The target was an ANR family transcriptional regulator from Limnobaculum.

Target sequence: MEIISKVETLRQALQVYGELTAYELYQHTGIPTDQIGMLLRHNINNDVVGRGWKGKNRSYRLLPEGERKAKKPRTEKDYQNAVSVLSKTVERLFPDIAAQAVEREKAADYDNAVPLWLQAKGLAALDINIEYCHHRAQFCMAALDRGWSRQEGGV

Starting minibinder sequence: MSPAERLRRLKRTYRKMHAVVTLLIDMVEENPSLSDEDRARLRSILEAQRDAIRDVGRSRNRREARAAARRFEQANTAFQEVLIANS

Computed backbone of the complex, before any changes:
Amino acid sequence: MEIISKVETLRQALQVYGELTAYELYQHTGIPTDQIGMLLRHNINNDVVGRGWKGKNRSYRLLPEGERKAKKPRTEKDYQNAVSVLSKTVERLFPDIAAQAVEREKAADYDNAVPLWLQAKGLAALDINIEYCHHRAQFCMAALDRGWSRQEGGV
Amino acid sequence: MSPAERLRRLKRTYRKMHAVVTLLIDMVEENPSLSDEDRARLRSILEAQRDAIRDVGRSRNRREARAAARRFEQANTAFQEVLIANS
């Protein structure tokens, strides 16, 4: 099953039907009207989606050409920096997932600890945190192979 | 804990990760500085993670769930490799 993001769903509706109000977007997509402004904020800020008025109601439309702000060519350094910024942004999720992994590992619930350590690894930006999560995931997988899980007696 | 209870717990754990993966997909789609190529690559990897999570939820036994979990591991490693290579 393939799931298209809510933002892409909204953009496709605007591409097919043109300028739409929030209510019309809801009618075509099922996405609640109170979420539409937030979901389109990025595209509005980057001049991919424009806002207007359809009668007295706020409307949205795809802007021609899909132009972005600052049309200067990006360097390869700018490009690499963009992925680095993404990595730092997702690191804000790391502490919660890592804490859950620790909790499962302490309970000797290695079946559940492994996926949490792997997800925490993917959210980490610092090499030391990446290495730590990798090592803990490997430890938990080895513990499963050796039968140390509490699934028989401790849990 | 019975085998059925262990499977339900594993499914619950993977379901919790579904929300995080969906958030990451939204972040990738909304990042203005990603190239179209990097955006498509990151989306594909994260969708593979979400597909693996779905497969855990649909598994009939722990063997099937662990096979799906290995696919999640592979996609998660690929995601981190992209972030590391471009940091």

All structures and binding changes described here were predicted computationally, and none was confirmed by measurement.

## Mutant 1: N31D + D51W + F79T

Carrying N31D + D51W + F79T, the binder was predicted to bind far worse than the reference (the best design so far, here the starting sequence). The binder's loop residue N31 and helix 3 residue F79 had only grazed the target, N31 at A82 and L86 and F79 at G122, while D51 in helix 2 had no stable contact. The mutant could not be placed on the target with confidence. Losing an aromatic ring or adding a bulky tryptophan might have disturbed the binder's own packing, but no single mutation could be blamed. The set was dropped.

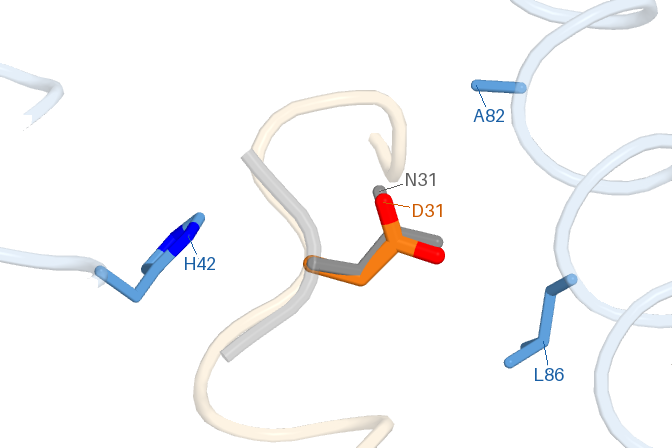
N31D, overlaid on the earlier design's pose, near target H42, A82 and L86, with the old side chain gray, the new one orange and target residues blue. Here and below, any dashes link polar atoms that lie close in one sampled model; the text goes by what most predictions agree on, which may be fewer bonds.

## Mutant 2: T13S

T13S, applied to the starting design, yielded a looser predicted binder. In helix 1, T13 had hydrogen-bonded to target N112 and packed against N112 and L116. The serine version had no reliable pose. Serine keeps threonine's hydroxyl but lacks its methyl group, which suggested that nonpolar bulk mattered here. The reference stayed as it was.

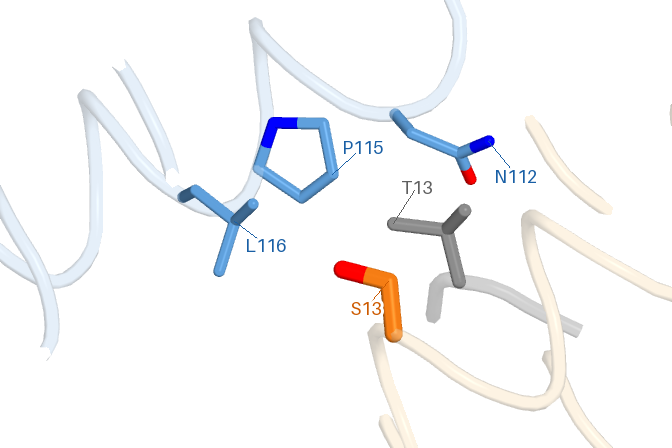
T13S with target N112, P115 and L116.

## Mutant 3: T13I + N31D + S33T

The T13I + N31D + S33T variant was a keeper, predicted to bind the target better. The binder settled into a shifted pose, with I13 giving up the hydrogen bond to target N112 and packing against V114 and P115, a nonpolar patch suited to isoleucine. In the loop, D31 only brushed target L86, and T33 stayed against A82 without serine's backbone hydrogen bond to R74.

The binder's R9 left target D109 and the like charge of R104 for a salt bridge with D145 and packing against L144. Its R12 gained a salt bridge with D111, while Y14 lost contact with P115. Better nonpolar packing and charge pairing plausibly explained the gain, though the mutations were not separated. All three entered the reference.

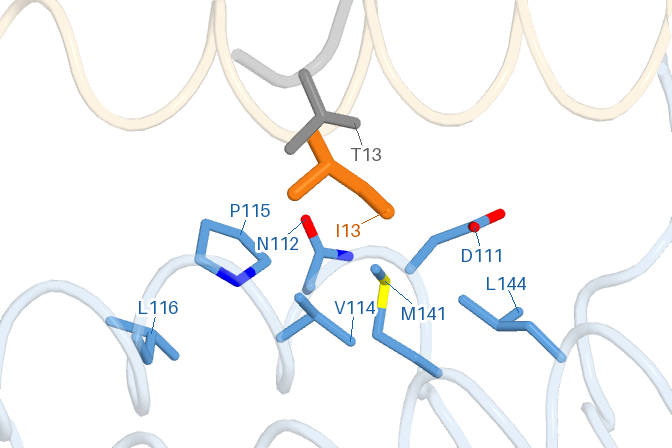
T13I among target residues including N112, V114, P115 and L116.

## Mutant 4: Q80I

For the Q80I variant, the predicted verdict was a severely impaired binder. Q80, in helix 3, had hydrogen-bonded to the backbone of target K121 and A124 while resting against G122 and I130. With isoleucine, no dependable pose emerged. An isoleucine side chain cannot make those hydrogen bonds, and this version of the binder may have relied on them to hold helix 3 in place. Q80 was retained.

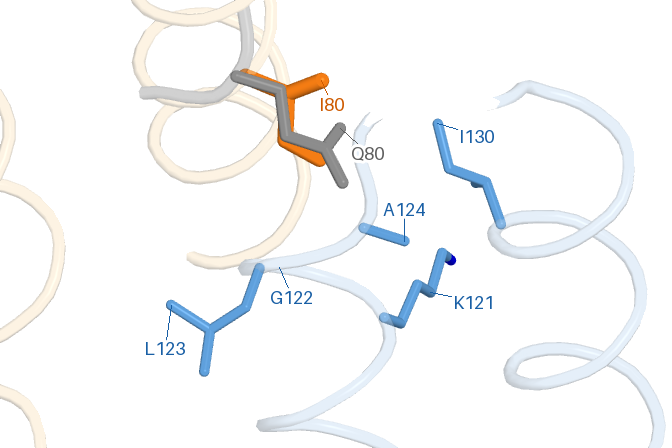
Q80I, overlaid on the earlier design's pose, with target K121, G122, A124 and I130.

## Mutant 5: R43A

The R43A variant's predicted grip on the target was far looser than the reference's. R43 sat in helix 2 with no lasting target contact, yet the alanine mutant could not be positioned reliably. The contacts did not explain this, although an effect on the binder's own fold or charge was possible. The mutation was discarded.

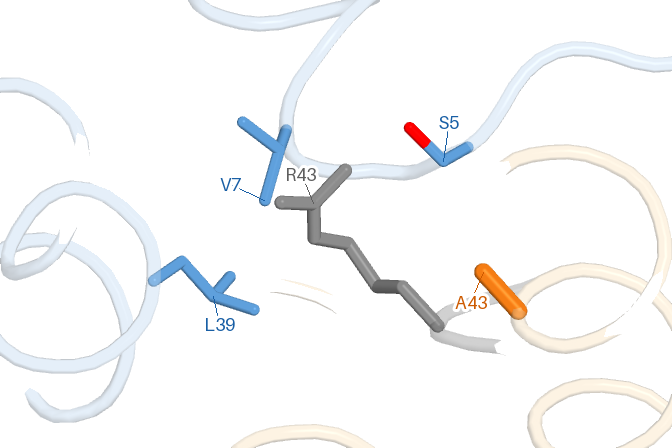
R43A with target S5, V7 and L39.

## Mutant 6: R9D + R12E + Q80L

In terms of predicted binding, R9D + R12E + Q80L was a large step backward from the reference. In helix 1, R9 had formed a salt bridge with target D145, packed against L144 and hydrogen-bonded to its backbone, and R12 had paired with D111. Reversing both charges would set acids against acids, while leucine could not reproduce the hydrogen bonds from Q80 to the backbone of target K121 and A124. The mutant had no trustworthy pose. Repulsion was a likely contributor, but its share could not be separated from that of Q80L. None of the three was kept.

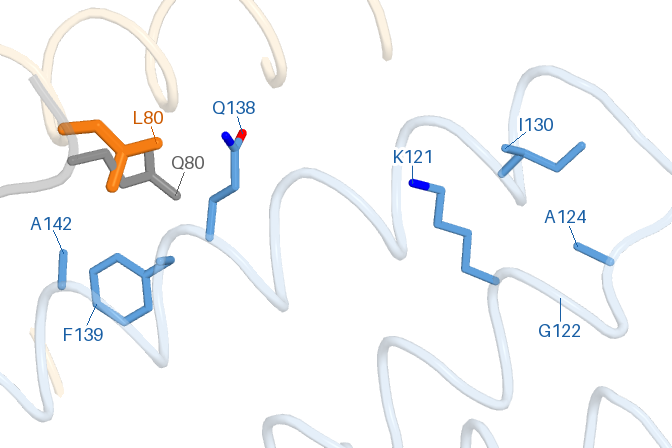
Q80L with target residues including K121, G122, A124 and I130.

## Mutant 7: M27L + D38Y + E73D

With M27L + D38Y + E73D, the binder showed improved predicted binding over the reference. In helix 1, M27 had packed against target T89, and L27 reached both T89 and L86. The shorter D73 in helix 3 preserved the salt bridge to target K121, and position 38 in helix 2 had no stable contact as either residue.

Nearby, the binder's V28 came to rest on target L86, and D31 gained hydrogen bonds to S84 and the backbone of V85, although N76 lost its packing against G122. A branched leucine may have seated the end of helix 1 more snugly, but the gain could be assigned only to the set. This mutant became the reference.

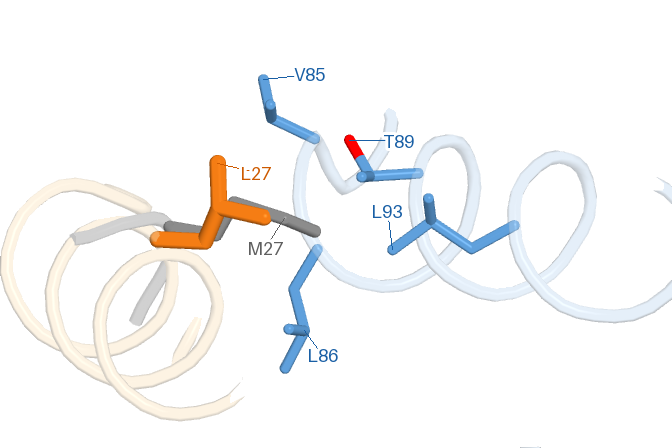
M27L with target V85, L86, T89 and L93.

## Mutant 8: E47L + Q80F + S87A

Applying E47L + Q80F + S87A gave a much looser binder in the prediction. Neither E47 in helix 2 nor S87 at the binder's C-terminus had held a target contact, whereas Q80 had hydrogen-bonded to the backbone of target K121 and packed against G122 and I130. No convincing pose was found for the mutant. A rigid phenyl ring may have fitted poorly against that stretch of backbone, though the other mutations could also have contributed. The reference was unchanged.

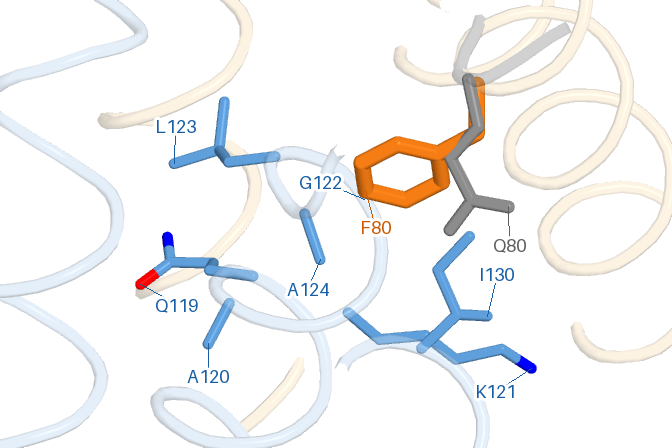
Q80F, overlaid on the earlier design's pose, with target residues including K121, G122 and I130.

## Mutant 9: Y14V + K16H + M17R

The Y14V + K16H + M17R variant was one to drop, as it was predicted to bind far worse. All three positions lay in helix 1. Y14 had packed against target L118, and K16 had hydrogen-bonded to N112 and leaned on P115. M17 had covered P115, L118 and Q119, with a backbone hydrogen bond to Q119. The mutant's placement was too uncertain to assign contacts. Valine and histidine have less reach than the residues they replaced, and arginine brought charge to a largely nonpolar patch, so any of them could have been responsible.

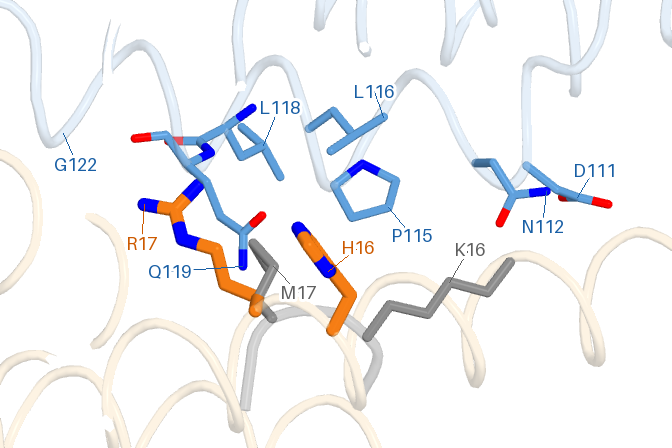
M17R and K16H, overlaid on the earlier design's pose, with target residues including N112, P115, L118 and Q119.

## Mutant 10: V20R

The verdict on V20R was a binder with greatly impaired predicted binding. V20, in helix 1, had packed against target Q119. R20 hydrogen-bonded to Q119 and lay against P115 and L116 in a shifted pose. The binder's K16 gained packing with target N112 and F79 with L123, but I13 came away from P115, L24 from L123 and V28 from L86. Accommodating the long, charged side chain apparently cost more nonpolar packing along helix 1 than the new contacts repaid. V20 was retained.

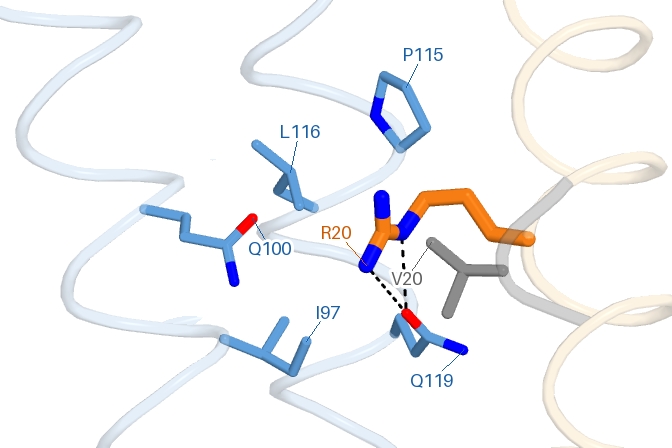
V20R, with the old binder overlaid on the new pose, beside target P115, L116 and Q119.

## Mutant 11: N76Q

The N76Q variant's modelled grip on the target was tighter than before. In helix 3, N76 had hydrogen-bonded to the backbone of target L118. Q76 kept that bond and also packed against G122, and the binder's K16 gained a backbone hydrogen bond to Q119. Glutamine offers the same amide on a longer arm, which probably let it fill the space over the glycine without sacrificing the polar contact. N76Q was carried forward.

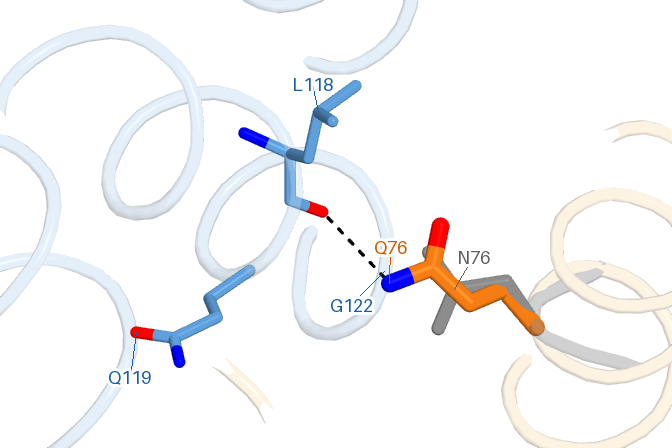
N76Q, with the old binder overlaid on the new pose, beside target L118, Q119 and G122.

## Mutant 12: Q80I

In predicted binding, Q80I was this time neither a clear gain nor a clear loss. Q80 had hydrogen-bonded to the backbone of target K121 and packed against G122 and I130. In a shifted pose, I80 packed against G122 and L123 instead, and the binder's I13 reached target M141.

The same mutation had been very costly in mutant 4. The mutations adopted since then (M27L, D38Y, E73D and N76Q) may have steadied the interface enough for new packing to substitute for hydrogen bonding. With nothing gained, the reference kept Q80.

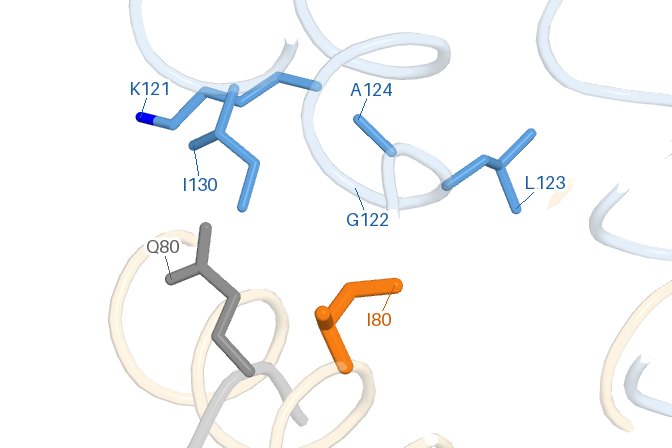
Q80I with target K121, G122, L123 and I130.

## Mutant 13: I84D

Carrying I84D, the binder was essentially unchanged in predicted binding. I84, in the tail after helix 3, had packed against target A125. The aspartate held no contact, and the pose shifted. That peripheral packing apparently contributed little, and the mutation was not adopted.

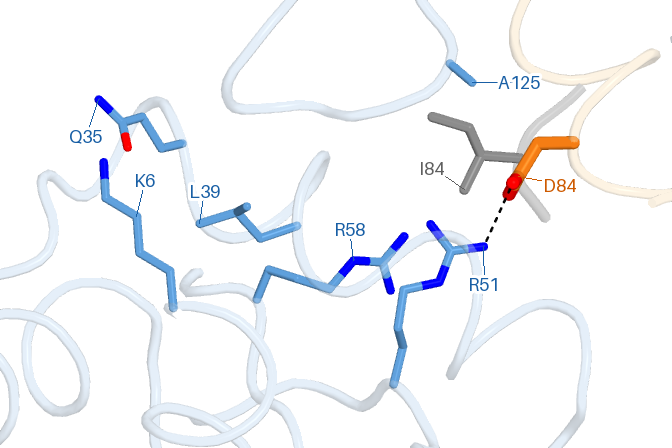
I84D with target residues including R51, R58 and A125.

## Mutant 14: V20L

V20L, applied to the reference, yielded a tighter predicted binder. In helix 1, V20 had packed against target I97 and Q119, whereas L20 packed against Q119 and L123. The pose shifted, bringing the binder's I13 onto target M141 and removing the backbone hydrogen bond between K16 and Q119. Leucine extends farther than valine and favors helices, and unlike arginine it added reach without charge, which probably suited the nonpolar surface at L123. This mutant became the reference.

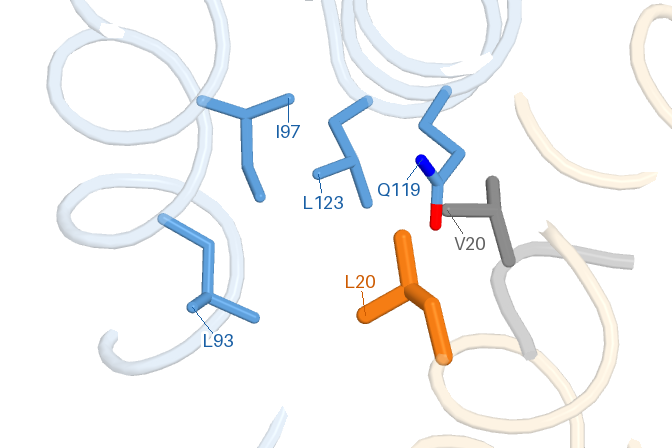
V20L with target L93, I97, Q119 and L123.

## Mutant 15: T33S

The T33S variant brought no real gain or loss in predicted binding. The binder's loop residue T33 had only skimmed target S84 and V85, and S33 likewise skimmed S84. Elsewhere, L20 picked up packing against target I97. The threonine methyl seemed to matter little at this edge of the interface, and the reference kept T33.

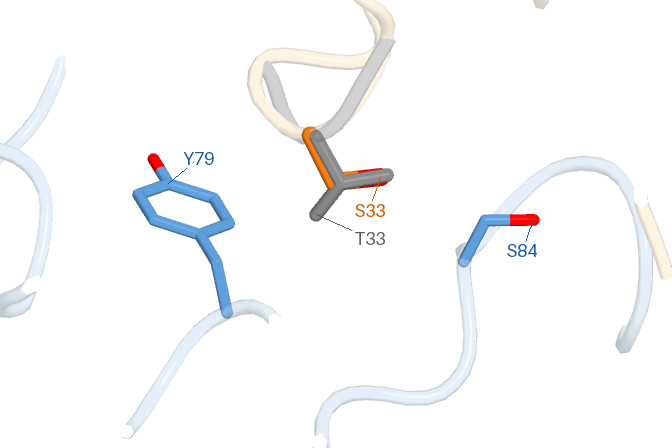
T33S, with the old binder overlaid on the new pose, beside target Y79 and S84.

## The resulting design

The best design was mutant 14, which carried T13I + V20L + M27L + N31D + S33T + D38Y + E73D + N76Q. It was predicted to bind far better than the starting design, with a confidently modelled interface.

Final sequence: MSPAERLRRLKRIYRKMHALVTLLIDLVEEDPTLSDEYRARLRSILEAQRDAIRDVGRSRNRREARAAARRFDQAQTAFQEVLIANS

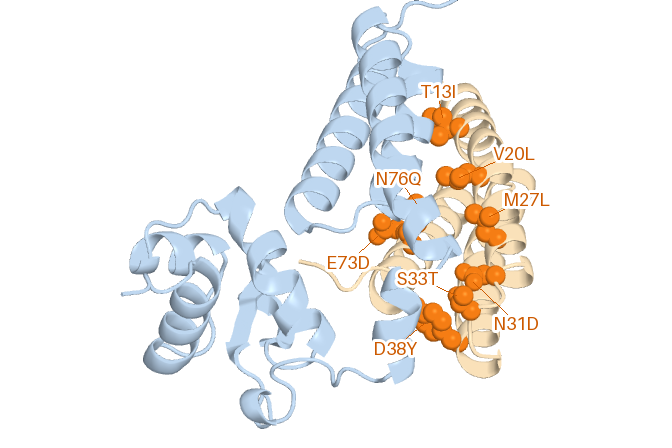
The whole final complex, with the target pale blue, the binder pale orange and the side chains that differ from the start as orange spheres.

## What the predictions favored

The predictions favored a nonpolar stripe along the binder's helix 1. I13 and M17 covered the target around V114, P115, L118 and M141, L20 and L24 met L123, and L27 and V28 met L86. From helix 3, F79 and L83 added packing against target V90.

Charged and polar groups framed this stripe. The binder's R6 and R9 paired with target D145, R12 with D111 and D73 with K121, while K16 hydrogen-bonded to N112 and D31 to the backbone of V85 and L86. Glutamine suited binder positions 76 and 80, where it could both bond to the target's backbone and pack over G122. Positions 33 and 84 tolerated the changes tried.

The predictions argued against serine at binder position 13, arginine at 20 and alanine at 43, despite that position's lack of target contact. Combinations that put acids at 9 and 12 or altered 14, 16 and 17 together also fared badly. Hydrophobic replacements for Q80 were at best neutral, and only once the rest of the interface had improved.